# Nanobody substitutions against a guanylate cyclase domain-containing protein

Target, a guanylate cyclase domain-containing protein from the Terrabacteria group (possibly a single domain of it): MQTELPTGTVTFLFTDVEESTRLLAELGTAEYAEALQGHRVVIRAALATHGGSEVDTQGDAFFCAFASARAAVACAETVQSSLAAGPIRVRIGIHTGEALVVDHHYVGID

Starting nanobody, the binder: QVQLQESGGGLVQPGGSLRLSCAASGTDIRLLGLGWYRQAPGKERELVASIYTEEEINYAESVEGRFTISRDNVKNTLYLQMNSLKPEDTAMYYCRDFVHGSWGQGTQVTVSS

Computed backbone of the complex, before any changes:
Amino acid sequence: MQTELPTGTVTFLFTDVEESTRLLAELGTAEYAEALQGHRVVIRAALATHGGSEVDTQGDAFFCAFASARAAVACAETVQSSLAAGPIRVRIGIHTGEALVVDHHYVGID
Amino acid sequence: QVQLQESGGGLVQPGGSLRLSCAASGTDIRLLGLGWYRQAPGKERELVASIYTEEEINYAESVEGRFTISRDNVKNTLYLQMNSLKPEDTAMYYCRDFVHGSWGQGTQVTVSS
């Protein structure tokens, strides 16, 4: 069960794996799958620690929401430090905006 | 840096049981995907079991129903309970951190035949 989605002024955090095609070729299918699954563990643990909500996950990309920008930044720092020294690197973008939730989905302008 | 240390290997008769431990340091085990591998003499290392969450556990077909992977987040330790051991289970057993690619030093399991 996801944490309830914040409304009003919301800070979004999104991630994607850098150079995923090259990394897959370099590691091979099995090792890449293990590393990718491990990085999901890291992101989800960081969300739980910092009070973020997982809105959507598509392959190697996460879309998350936070009630505060401070929490989103702290989460990004945890993700980057936890993935350091491993093969998976992620790009992280953070954006604050106004959002409305209807039936557990963000609607309107993104 | 994540460090992993296995223990609990030994010599056991067929049908016996052993519990392997893998103590992790350098990070919280909840931030890791973890697995047990084994390597028998002359063979390649093979995955035995993996755990990412309590709902995301996988076993090799050859050990399913006999082995149980688990973890203790307070002790920061991964376990492998091995029951109904067979001579074919004889191998060096390693734990692995999937996030960083770290390996432990291994612990020998020998099932006498």

The site was largely helical. It combined the target's acidic E31 and E34, polar Q37 and a mostly nonpolar stretch around G38, V41, V42 and A45 with a region where S82 leads into a loop. The starting binder reached it mainly through CDR2 and CDR3, while its framework Y37 hydrogen-bonded to target E34. Residues are numbered sequentially along each chain, not by an antibody scheme.

All structures and outcomes described here were computed, with designs judged at their predicted interfaces, and none was measured. Each trial was built on and compared with the current lead, initially the starting design.

## Trial 1: E56S + F98K

E56S + F98K underperformed the starting design in silico by a wide margin and was discarded. In the binder, CDR2 residue E56 had hydrogen-bonded to target Q37, and CDR3 residue F98 had rested against target E34. The variant could not be placed reliably on the target. Lysine might seem a natural partner for E34, but the pair removed both a ring and a long polar side chain, and their effects could not be separated.

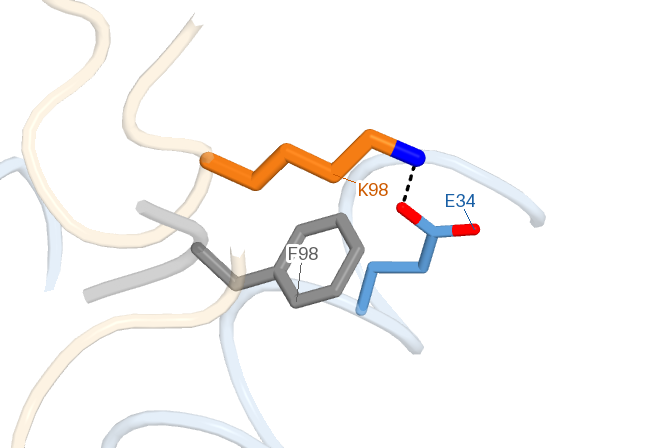
F98K near target E34, with the old side chain in gray, the new one in orange and target residues in blue. The close-ups each come from a single predicted structure, whose polar contacts are dashed; the description keeps to bonds found in a majority of the models.

## Trial 2: F98H + G101L

With F98H + G101L, the modelled interface improved, and this variant became the current lead. Binder H98 kept the contact with target E34. Further along CDR3, G101 had made no consistent contact, whereas leucine reached target L27, A35 and P87. Binder Y52 lost its contact with target G38. Burial of nonpolar surface by the leucine was a plausible source of the gain, although neither substitution was tested alone.

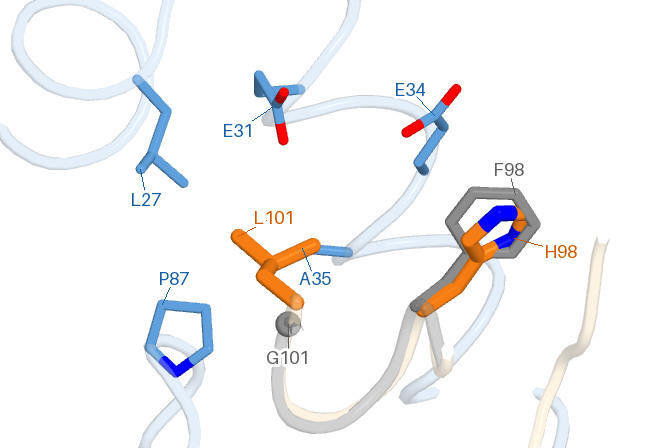
G101L and F98H with target L27, E31, E34, A35 and P87.

## Trial 3: Y52H + R96H

Y52H + R96H ranked far worse, and neither substitution was kept. In CDR2, histidine still lay against target Q37 and V41, as Y52 had. In CDR3, the salt bridges from R96 to target E31 and E34 gave way to a hydrogen bond with E34, and binder H100 lost touch with target G86. Histidine is shorter than arginine and mostly neutral, so poorer charge pairing probably contributed, though Y52H may also have mattered.

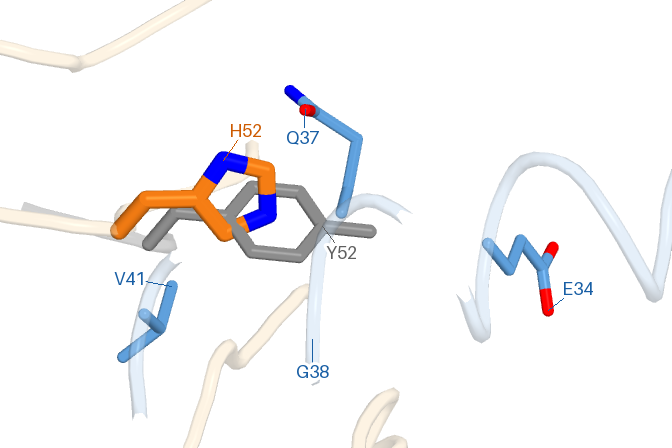
Y52H with target E34, Q37, G38 and V41.

## Trial 4: Y52S

Y52S alone caused the modelled interface to deteriorate sharply, so the current lead stood. The binder's tyrosine had covered target Q37 and V41, and with serine the prediction gave no dependable arrangement of the complex. A small polar group may have been a poor match for this partly nonpolar surface.

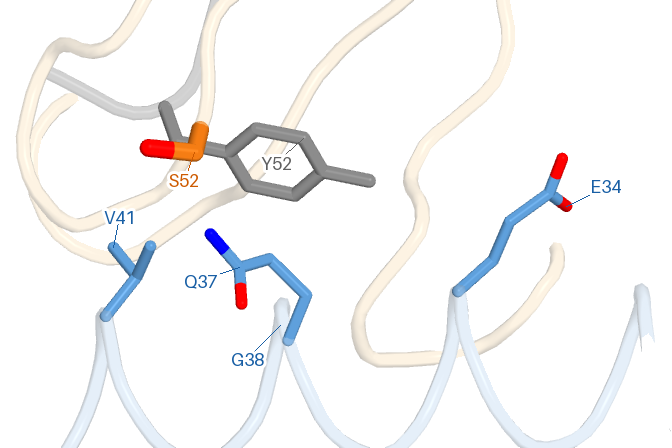
Y52S, overlaid on the earlier design's pose, with target E34, Q37, G38 and V41.

## Trial 5: L31M

L31M outperformed the current lead in silico and was carried forward. The binder's CDR1 leucine had only grazed target V41, V42, A45 and S82, whereas methionine settled against V42 and A45. Its longer, flexible side chain probably reached this hydrophobic patch more easily. The gain came even though binder L101 lost contact with target A35.

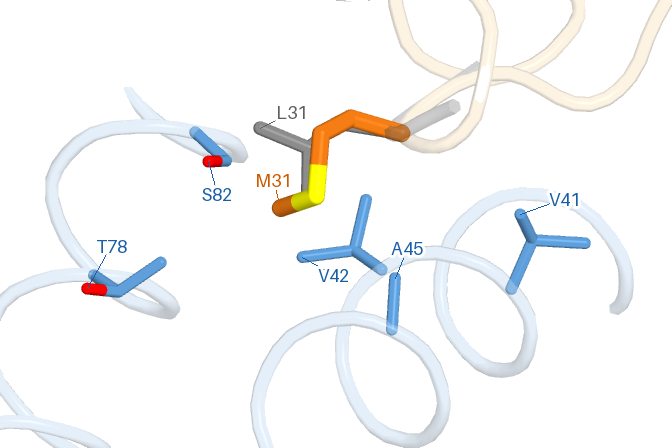
L31M with target V41, V42, A45, T78 and S82.

## Trial 6: Y52A

Y52A ranked about level with the current lead and was not adopted. Alanine kept the contact with target Q37 but no longer reached V41. Elsewhere, binder Y37 gained packing against target E34, H98 a hydrogen bond to Q37, and L101 a contact with A35. The binder lost the hydrogen bond from E56 to Q37 and the contact between H100 and G86. These shifts may have balanced out, and they suggested that a ring at position 52 was not indispensable.

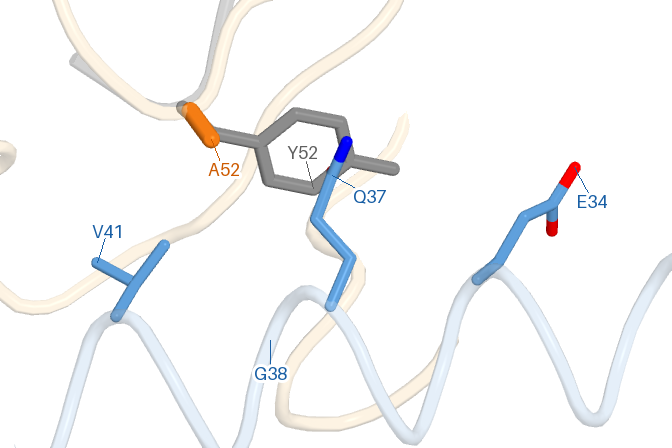
Y52A with target E34, Q37, G38 and V41.

## Trial 7: Y52N

Y52N ranked much worse than the current lead and was dropped. With asparagine replacing the tyrosine that met target Q37 and V41, the binder's position was uncertain. Since alanine had been tolerated, lost bulk was an insufficient explanation. Asparagine and serine may instead both have placed a polar group where it was poorly accommodated.

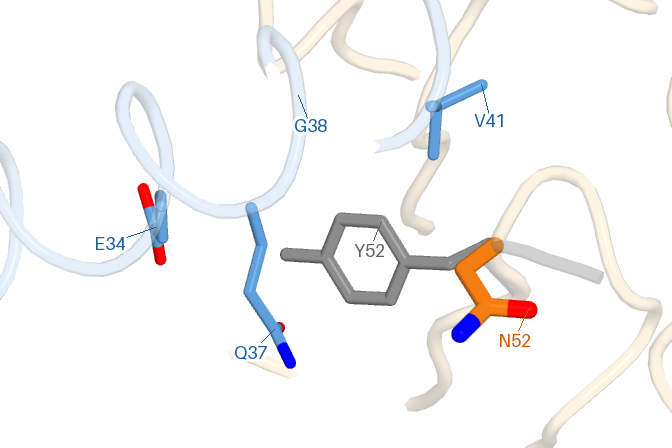
Y52N, overlaid on the earlier design's pose, with target E34, Q37, G38 and V41.

## Trial 8: V99I + H100Y

The CDR3 pair V99I + H100Y underperformed heavily in silico and was set aside. Binder V99 had fitted against target G38 and V42, while H100 had hydrogen-bonded to the S82 backbone and touched A85 and G86. No trustworthy complex emerged for the variant. Both replacements were larger and might have crowded a close fit, but either could have been responsible.

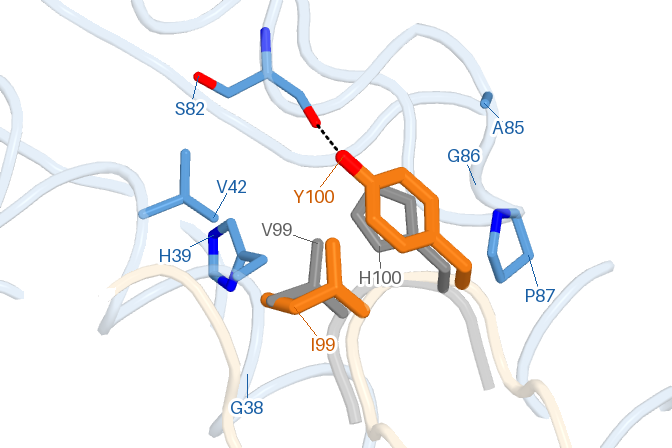
V99I and H100Y with target G38, H39, V42, S82, A85, G86 and P87.

## Trial 9: L32I + E56Y

The modelled interface deteriorated markedly with L32I + E56Y, leaving the current lead in place. In CDR1, isoleucine only brushed target V41, as leucine had. Binder Y56 retained a hydrogen bond to target Q37 and added packing against it, but M31 lost target V42 and H100 lost G86. These modest changes did not clearly account for so large a decline.

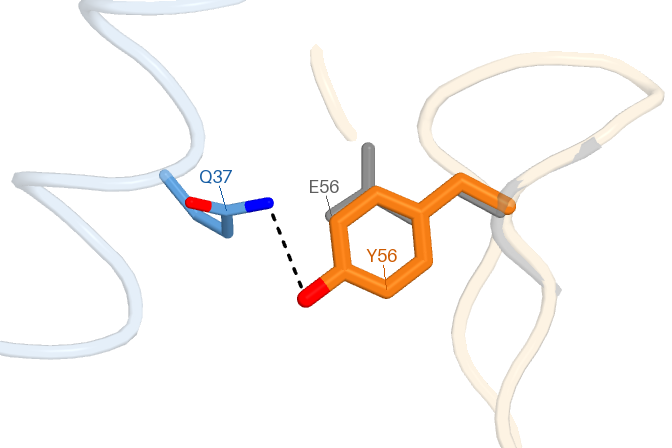
E56Y with target Q37.

## Trial 10: L32F + E56Y

L32F + E56Y also ranked far below the current lead and was not retained. The binder's slight L32 contact with target V41 and its E56 hydrogen bond to Q37 could not be followed into the variant, whose placement was unreliable. E56Y was shared with the preceding trial, which made it a suspect, but both variants also altered L32.

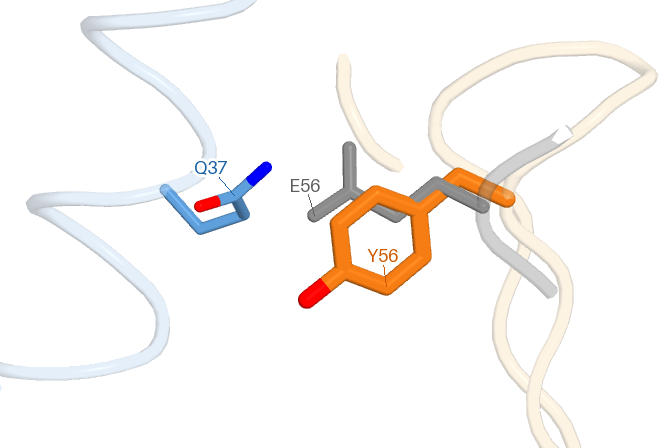
E56Y beside target Q37.

## Trial 11: L32V + Y52N

L32V + Y52N underperformed severely in silico, and the current lead was unchanged. The pair shortened the binder side chain that skimmed target V41 and removed the ring lying across Q37 and V41. The prediction did not settle on a credible complex. Y52N alone had done the same, so little could be learned about valine at position 32.

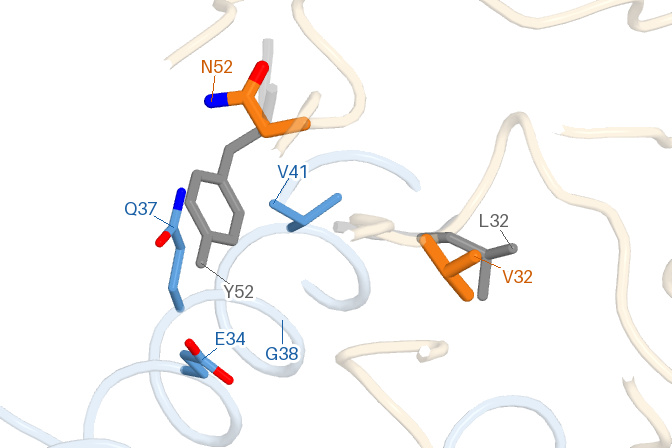
Y52N and L32V with target E34, Q37, G38 and V41.

## Trial 12: R30L

R30L left the modelled interface essentially unchanged and was not carried forward. Both arginine and leucine at this CDR1 position made only marginal contact with target V41 and A45. The side chain probably sat too far toward the edge of the site for charge or hydrophobicity to matter much.

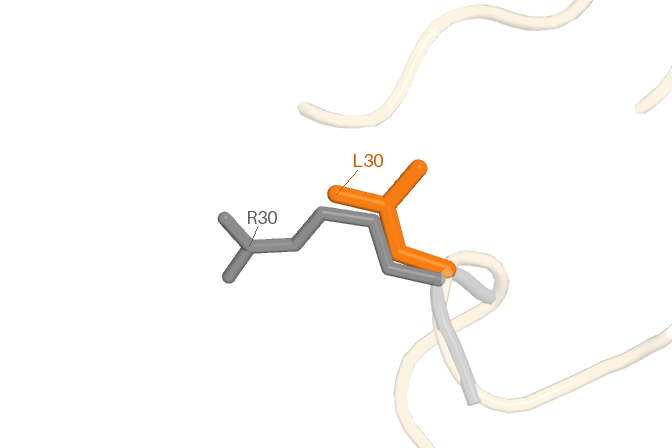
R30L, with no target residue close enough to be drawn.

## Trial 13: M31F + H98F

M31F + H98F ranked better and became the current lead. Binder F31 kept methionine's contacts with target V42 and A45 and extended them to A46 and T78. H98F restored the starting residue, still against target E34. Binder Y52 regained target G38, while H100 lost G86. Broader coverage of the hydrophobic patch by the F31 ring was a likely explanation, but the reversion at position 98 could have contributed.

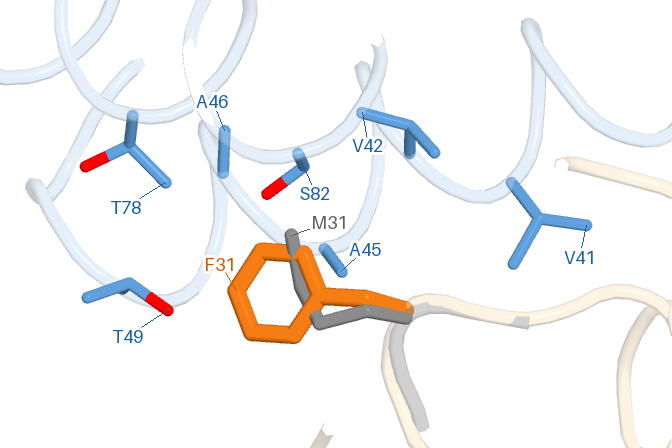
M31F with target V41, V42, A45, A46, T49, T78 and S82.

## Trial 14: F31S + Y52F

F31S + Y52F underperformed the current lead in silico and was discarded. Serine gave up the binder's packing against target V42, A45, A46 and T78, leaving only faint contact with V41, V42 and A45. Binder F52 met target Q37, G38 and V41 just as tyrosine had. The contacts therefore pointed toward position 31, although a cost from removing the tyrosine hydroxyl could not be excluded.

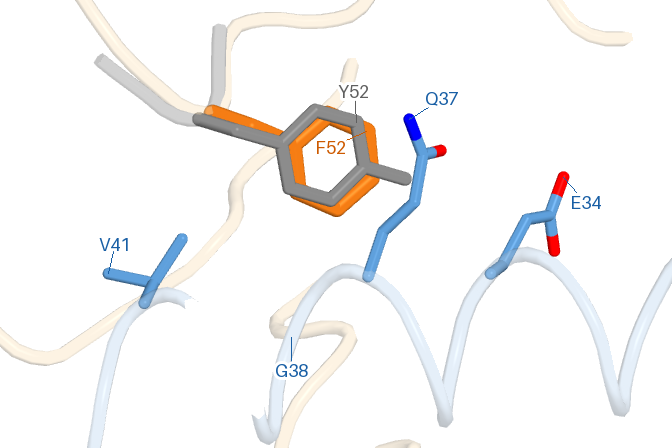
Y52F with target E34, Q37, G38 and V41.

## Trial 15: Y52N

Y52N, now in the F31 background, again ranked far worse and was not kept. Binder Y52 had spanned target Q37, G38 and V41, and without it the complex could not be modelled with confidence. The wider contact made by F31 apparently did not compensate for asparagine here.

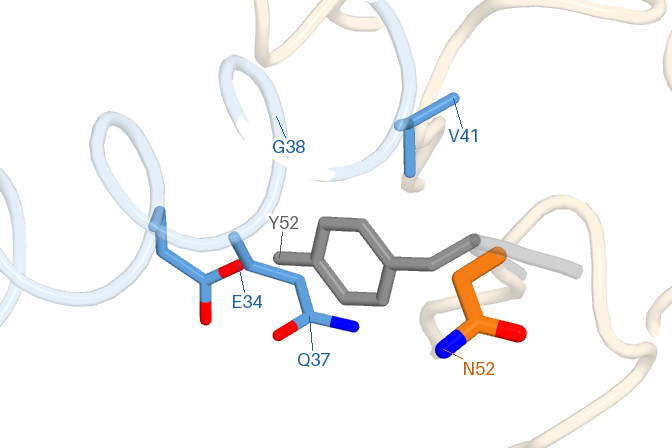
Y52N with target E34, Q37, G38 and V41.

## Trial 16: Y52L + V99L

With Y52L + V99L, the modelled interface deteriorated substantially, and the pair was rejected. Binder L52 retained target Q37 and V41, and L99 retained V42 and reached L83, but both lost G38. Binder L101 gained target A35, whereas F31 lost A46 and the hydrogen bonds from E56 to Q37 and from H100 to the S82 backbone disappeared. Glycine lets a partner approach a helix closely, so the longer residue at 99 may have displaced the binder, though its effect was not isolated.

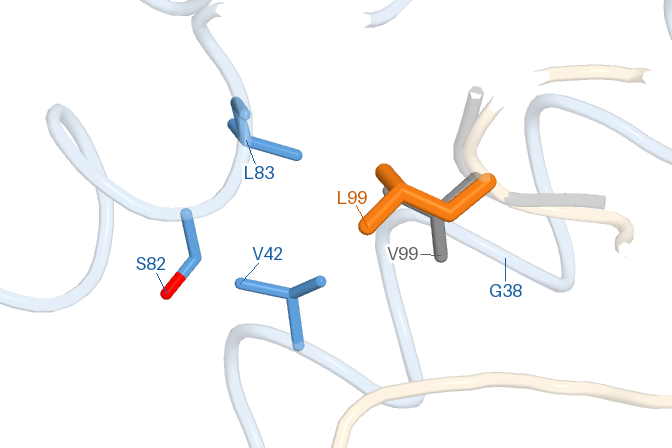
V99L with target G38, V42, S82 and L83.

## The final design

The best design overall came from trial 13. It differed from the start only by L31F + G101L, ranked far better, and had a confidently predicted interface.

Final sequence: QVQLQESGGGLVQPGGSLRLSCAASGTDIRFLGLGWYRQAPGKERELVASIYTEEEINYAESVEGRFTISRDNVKNTLYLQMNSLKPEDTAMYYCRDFVHLSWGQGTQVTVSS

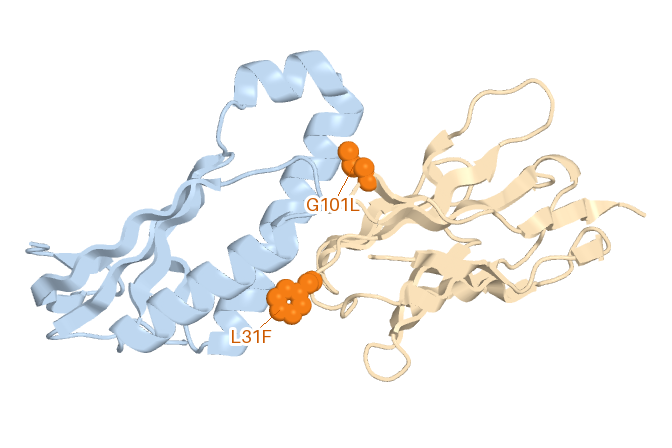
The whole final complex, with the target in pale blue, the binder in pale orange and side chains that differ from the start as orange spheres.

## What the predictions favored at this target

The predictions favored a large hydrophobic side chain at binder position 31, where phenylalanine covered target V42, A45, A46 and T78. They also favored designs with leucine at 101, which finally lay against target E31 and P87. Of these positions, only 31 was improved by a lone substitution, L31M.

The rest of the modelled interface combined charge pairing with close packing. Binder R96 formed a salt bridge with target E31, while Y37 hydrogen-bonded to E34 and the F98 ring lay against it. Binder E56 hydrogen-bonded to target Q37, the compact V99 fitted against G38 and V42, and H100 hydrogen-bonded to the S82 backbone. Tyrosine remained the best-supported choice at binder position 52, over target Q37, G38 and V41, although alanine ranked comparably in one background and position 30 likewise tolerated a change.

The clearest choices to avoid were serine and asparagine at binder position 52. On weaker evidence from paired substitutions, the predictions also disfavored serine at 31, larger residues at 99 and 100, lysine at 98, and replacement of L32, E56 or R96.